# Designing a minibinder against an alphaproteobacterial host attachment protein

The target was a host attachment protein from Alphaproteobacteria, possibly a single domain of it.

Target sequence: MNLTGSSLVVVADGRRARVFEERRRSGPLFDVTAQLGDLSLHQHPASSSRGGVHDRIGPASHTGDEPTPKDRRETDFARLVGARTVQIMRQGGYDGLVLMAAPGTLGQLRRVMTHAGVTVTHAEPHDRTSESPASLRTRLRELRQHA

Starting binder: MKIELKLKEDGMAVATFKASDGSELDILVYKDDDEIPVFVFVSDSKKSKIELFTASSEEDAIEVILKQIEKFKKKYGKIEIVEQTPGGLHITD

Structure prediction before any mutation:
Amino acid sequence: MNLTGSSLVVVADGRRARVFEERRRSGPLFDVTAQLGDLSLHQHPASSSRGGVHDRIGPASHTGDEPTPKDRRETDFARLVGARTVQIMRQGGYDGLVLMAAPGTLGQLRRVMTHAGVTVTHAEPHDRTSESPASLRTRLRELRQHA
Amino acid sequence: MKIELKLKEDGMAVATFKASDGSELDILVYKDDDEIPVFVFVSDSKKSKIELFTASSEEDAIEVILKQIEKFKKKYGKIEIVEQTPGGLHITD
């Protein structure tokens, strides 16, 4: 059966994002990362953009998982990717949204989708930004079989 | 032009403007759980670009939105509002 069920597939980590279009269920993944366009961050000076002691935790931090300035920068990037994803979803009329991202990035993407009322059909907490479209095709099939 | 912004704790407010040549300006706004900052996303359909402005308050977010609408009007001329979130982001001319 040849059903029309297009999906957007967002693949991200804290530093980069790639976007693919599945124009029909189980079809090839087309790289449409260009639809993200130029992602511009305009940070206005806020009084507390960085916490002091929370940015450094003594001699070692292997016993604590405290937020860092890197975590904040990655969170802001995820917000921008998420907002652009919302716009693409609104404009494209996709039936589904798949997110494959590093755990922290995925959490922020999900928050943005929740605020926007965009349903995430499948999600995976894995950084797959370096995988080929063929590999991602396989990952998506596996993800949908175990959901 | 007058802007009212009333953000829901779990919602996103949107507004879309269209110029006579078909250009569109999209504005998306939200904040996490009534916290600072307010996140303002602005995209111009002709530029293939999206910008994130982080505002310190709803008042600052309104100022960002007004500035972006004014820039869009100056560049493309007469505009009309084609979409806006009822009760979230309300714009009157």

Every structure here was computed, and every effect on binding is a prediction from the modelled interface, not a measurement.

## The binder's sheet and the target's helices

We began with D32N/F41W, which the modelling placed far below the starting design. Binder D32 had formed a salt bridge with target R79 and a hydrogen bond with target H115, while binder F41 lay against target R79, L80 and A83. The variant had no reliable pose, so lost charge and added bulk both remained suspects.

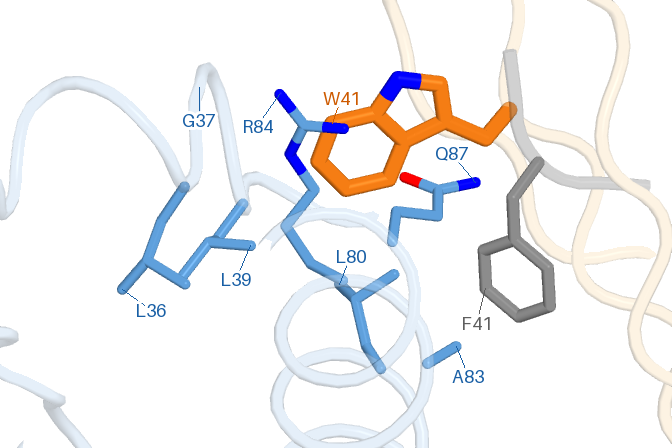
Binder mutation F41W near target L80, A83 and R84, with the old side chain gray, the new one orange and target residues blue. Only one of the repeated predictions is pictured each time, with dashes for its possible hydrogen bonds; some don't hold up in repeat predictions, and the text doesn't count them.

With E9S/Y30L/L52H in place, the binder was predicted to fall far short of the start. Binder E9 had only grazed target H115, but Y30 rested against it, and L52 met target L41 and L80. A polar histidine might suit that greasy patch poorly, though the model found no convincing complex to inspect.

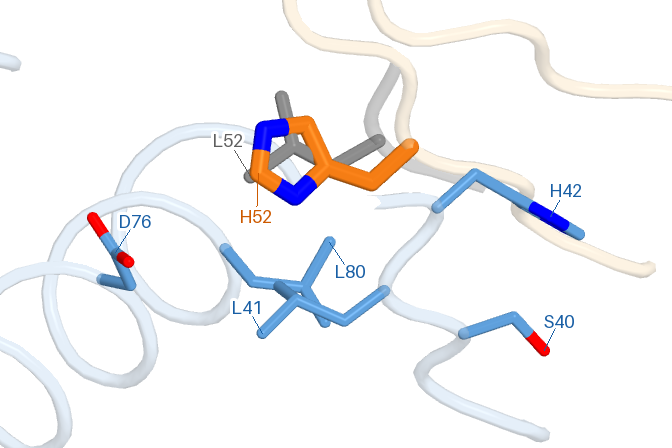
L52H, laid onto the earlier pose, near target L41, H42 and L80.

The D10Y/Y30A/S56A variant was also expected to lose much of its affinity, and its placement was again uncertain. Binder D10 had hardly reached target T114 and H115, and S56 had no lasting partner. That pointed to removal of the Y30 ring from target H115, although no step tested this alone.

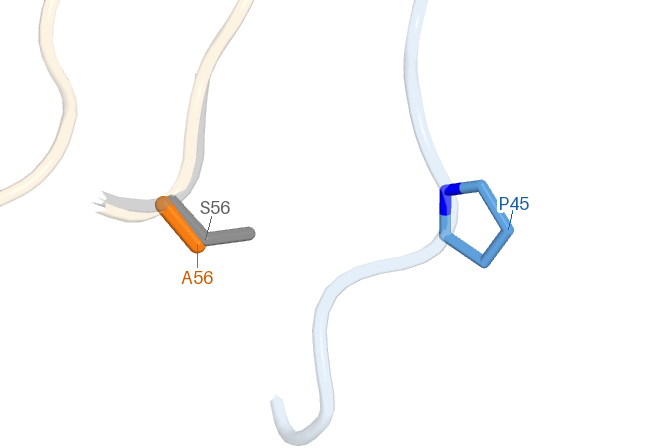
S56A, overlaid on the earlier pose, near target P45.

## The paired strands and their surroundings

From what the model said, S48V likely enhanced binding greatly, and it became the best design so far. Binder position 48, in the fifth strand, kept its backbone hydrogen bond with target D38, and the valine added packing on target R84. Valine favors strands, but the pose also shifted: binder G11 gained a hydrogen bond to target H115, and binder E35 gained salt bridges with target R72 and R79, while L28 and F41 lost some packing. The benefit may have come from this resettling.

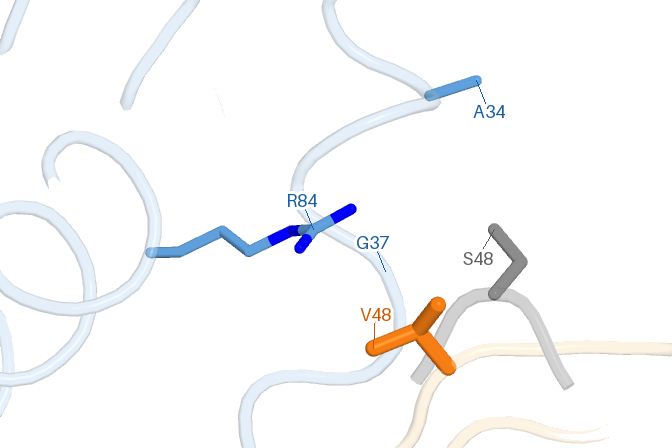
S48V beside target A34, G37 and R84.

With V14Y/L52N, the modelled complex seemed more loosely bound than the best design so far. Binder Y14 leaned on target R90, which valine had only brushed. But binder L52 had touched target L41, D76, R79 and L80 and bonded to the backbone of target H42, whereas asparagine kept only L80. A small polar side chain probably filled this site poorly.

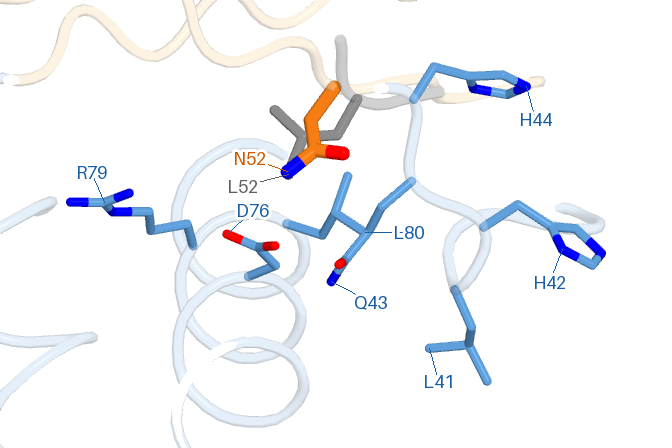
L52N among target L41, H42, D76 and L80.

The calculation put V14W/D32Q below the best design so far. Binder W14 also reached target R90. Binder Q32 hydrogen-bonded to target Q108 and lay against R111, but gave up the aspartate's salt bridges with target R79 and R111. Lost charge was a plausible cause, yet this step and the previous one both enlarged position 14 and both lost the bond from binder G11 to target H115.

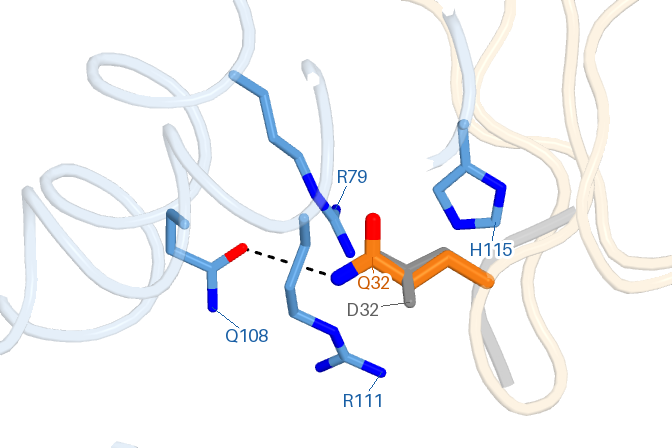
D32Q near target R79, Q108 and R111.

With L28M/V48N/T54K in place, the binder was predicted to outbind the best design so far, and we carried all three mutations forward. Binder M28 settled on target A83 and Q87, where leucine had made little contact. Binder N48 traded packing on target R84 for a hydrogen bond to the backbone of target A34. Binder K54 turned glancing contacts into a backbone hydrogen bond to target H44 and a salt bridge with target D76, despite the like charge of R79 nearby. Any of the three could have contributed.

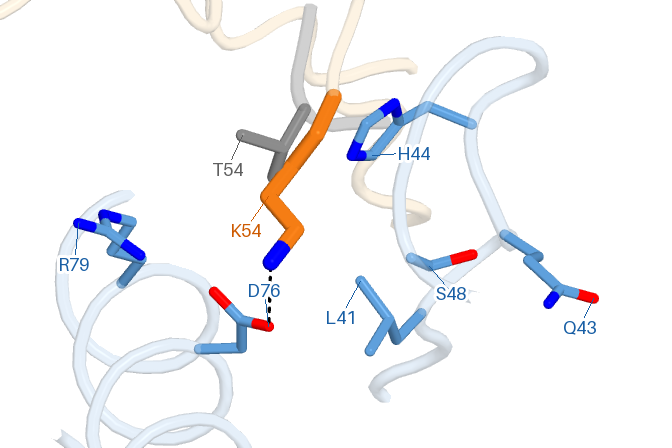
T54K near target H44, D76 and R79.

The E51M/D60E variant was expected to keep about the same affinity, and was not retained. Binder M51 still lay on target H42 but lost the glutamate's hydrogen bond. Binder E60, in the helix, gained a bond to target H44 where aspartate had no steady partner. These changes may have cancelled, or both may have mattered little.

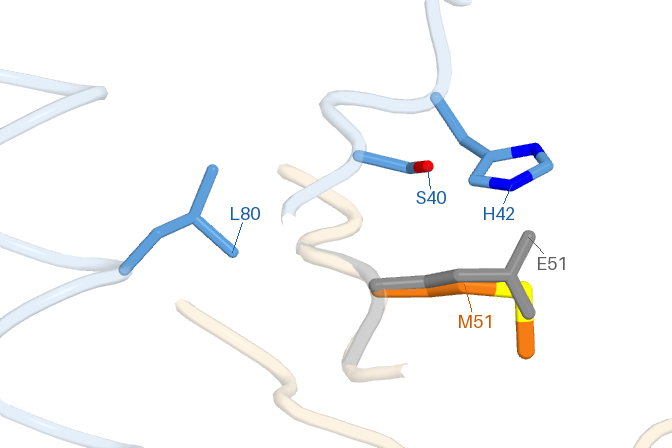
E51M beside target S40 and H42.

## Around target R79 and L80

According to the model, P37L/I50L likely strengthened binding, and it became the best design so far. Binder L37, in the fourth strand, reached target R79, with which proline had no stable contact. Binder L50 kept its backbone bonds with target D38 and S40, and added L80 to its packing on target L39, A83 and R84. Elsewhere, salt bridges formed from binder D33 to target R111 and from binder E35 to target R79, although some contact with target H115 went. Better nonpolar contact was a reasonable explanation, with neither leucine tested alone.

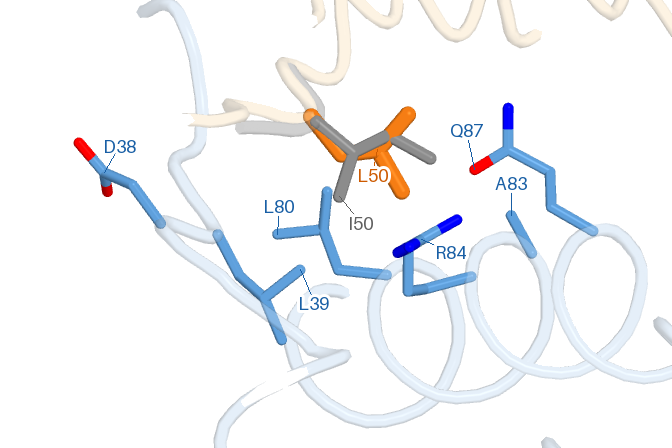
I50L among target L39, L80, A83 and R84.

With D33E/F39Y, the predicted complex seemed about as tightly bound, so the best design so far stood. Binder Y39 covered target R79, L80 and A83 just as phenylalanine had. Binder E33 lost the aspartate's salt bridge with target R111, suggesting that this loop contact was dispensable.

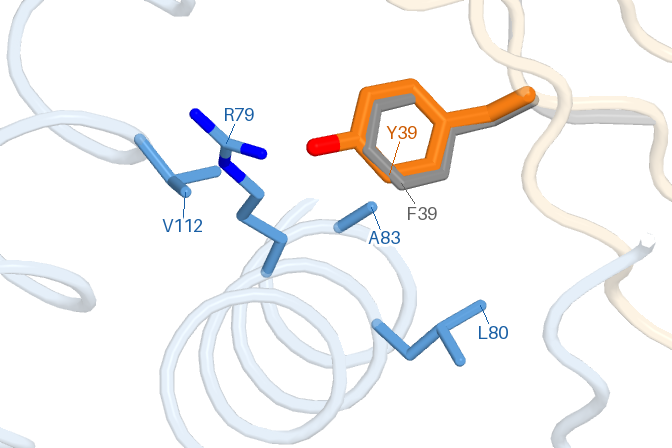
F39Y against target R79, L80 and A83.

Modelling placed D10P/F39E far below the best design so far. Binder P10 made closer contact with target T114 and H115, but binder E39 kept only target A83, letting go of R79 and L80. Even with an arginine nearby, a carboxylate seemed a poor substitute for a ring on this largely nonpolar surface, though the proline could also have contributed.

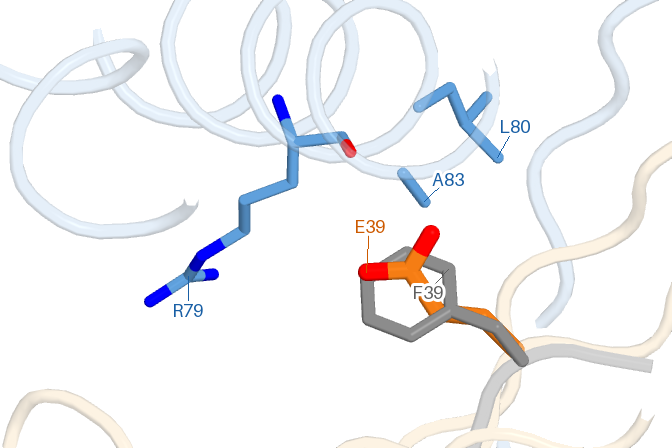
F39E near target R79, L80 and A83.

With D32F/L50F in place, the binder was predicted to underperform the best design so far by a wide margin. Binder F32 lay against target R79, R111 and H115, but could no longer form salt bridges with the arginines. Binder F50 touched the same residues as leucine, so its contacts revealed no fault. The backbone bond between binder M12 and target H115 also disappeared. Once again, a predicted loss accompanied removal of the charge at position 32.

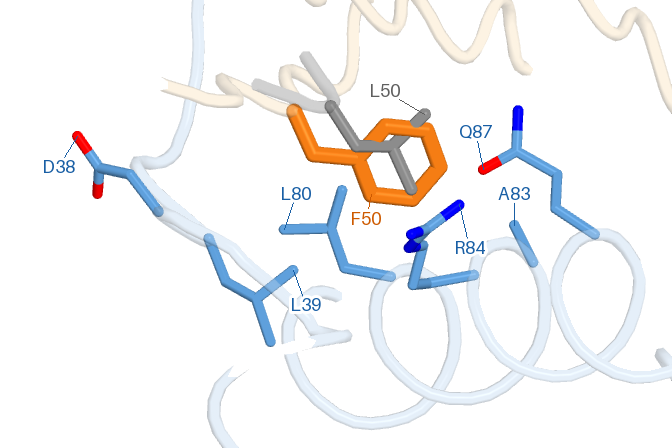
L50F among target L39, L80, A83 and R84.

## Along the strand edge and its flanks

The L52W/K54E variant was expected to lose a great deal of affinity. Binder W52 kept target D76 and L80 but lost L41, R79 and the backbone pairing with S40. Binder E54 paired with target R50, where lysine had paired with target D76. The pose moved, and binder N48 and L50 lost their backbone bonds to target D38. Added bulk, reversed charge or both may have pried the strands apart.

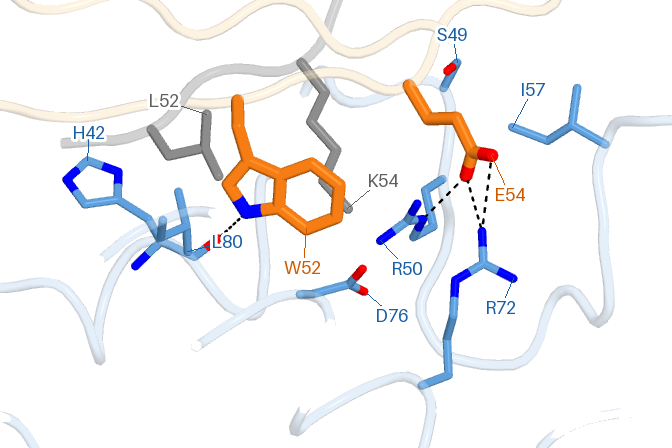
L52W/K54E near target H42, R50, D76 and L80.

From what the model said, F41G/N48S likely had little effect on binding, and it was set aside. Binder F41 had by then been resting on target R84 and Q87, and glycine left only a faint contact with Q87. Binder S48 kept the backbone bond with target D38. Apparently neither the ring nor the asparagine side chain was essential in this design.

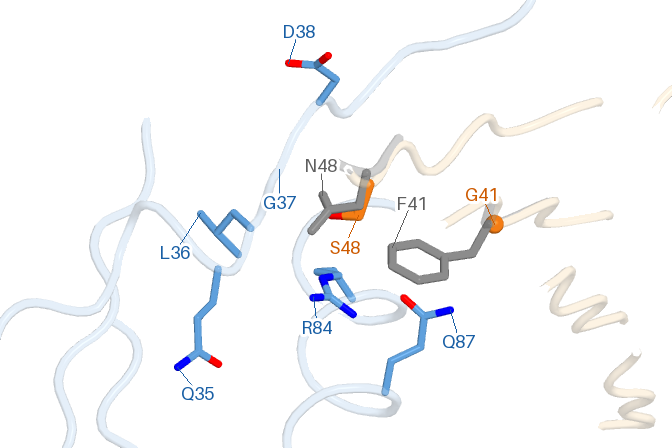
F41G/N48S near target D38, R84 and Q87.

With M12Q/E35A/K54R, the modelled complex seemed far more loosely bound than the best design so far. Binder Q12 lost methionine's packing on target A116 and its backbone bond with target H115. Binder A35 lost the glutamate's salt bridge with target R79. Binder R54 still paired with target D76, but sat near the positive charge of target R72 as well as R79. The cost could not be assigned to any one mutation.

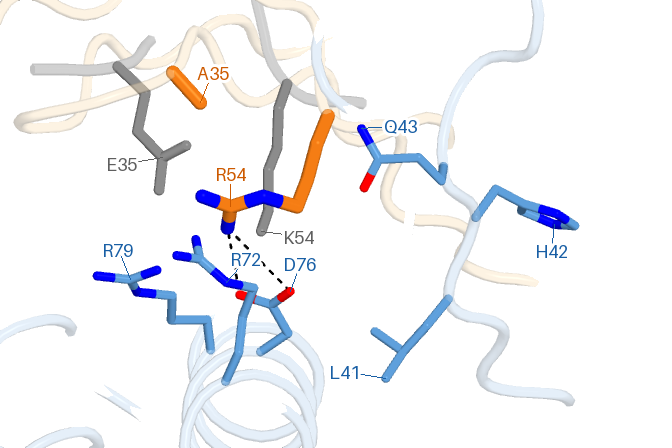
K54R/E35A near target R72, D76 and R79.

The prediction put L37I/E51D level with the best design so far, which stayed unchanged. Binder I37 rested on target R79 as leucine had. Binder D51 kept the contacts with target H42 and added a hydrogen bond to target S40, without evident benefit. Both positions seemed to tolerate conservative swaps.

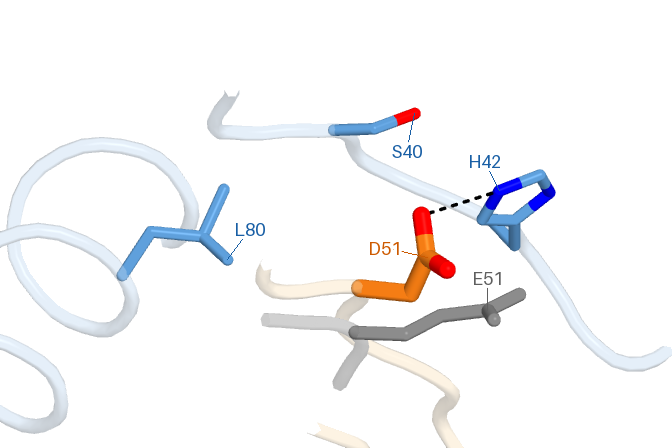
E51D beside target S40 and H42.

## What the target wants

The best design overall carried L28M/P37L/S48N/I50L/T54K, with position 48 having passed through valine. It had a confidently modelled interface and was predicted to bind far better than the start.

Final binder: MKIELKLKEDGMAVATFKASDGSELDIMVYKDDDEILVFVFVSDSKKNKLELFKASSEEDAIEVILKQIEKFKKKYGKIEIVEQTPGGLHITD

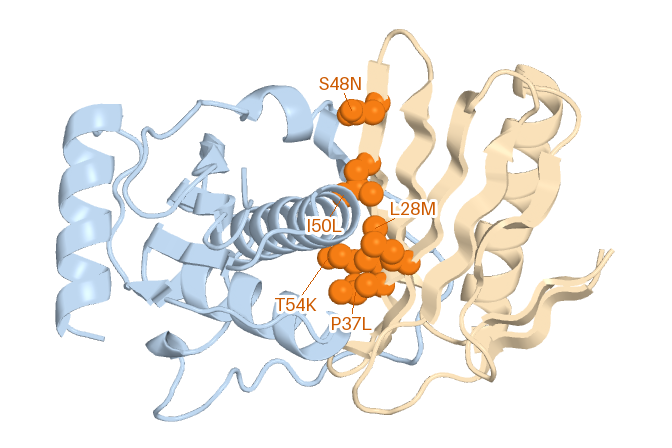
The whole final complex, with the target pale blue, the binder pale orange and side chains that differ from the start as orange spheres.

Most mutations came in groups, so these preferences are inferences. The predictions favored a binder strand, positions 48 to 54, running along target D38 to H44 with its backbone bonds intact. They favored leucines at binder 50 and 52 and an aromatic ring at 39, all around target L80, with leucine or isoleucine at 37 and methionine at 28 alongside.

For charge, they favored binder D32 and E35 facing the target's arginines, especially R79, and binder K54 facing target D76. Near target H115, they favored keeping binder M12 and Y30. Binder positions 33, 48 and 51 allowed some variation, and 41 accepted glycine.

The changes to avoid, on these predictions, were polar or bulky residues at binder 52, a carboxylate at 39, loss of the charge at 32, and possibly large rings at 14 and 50.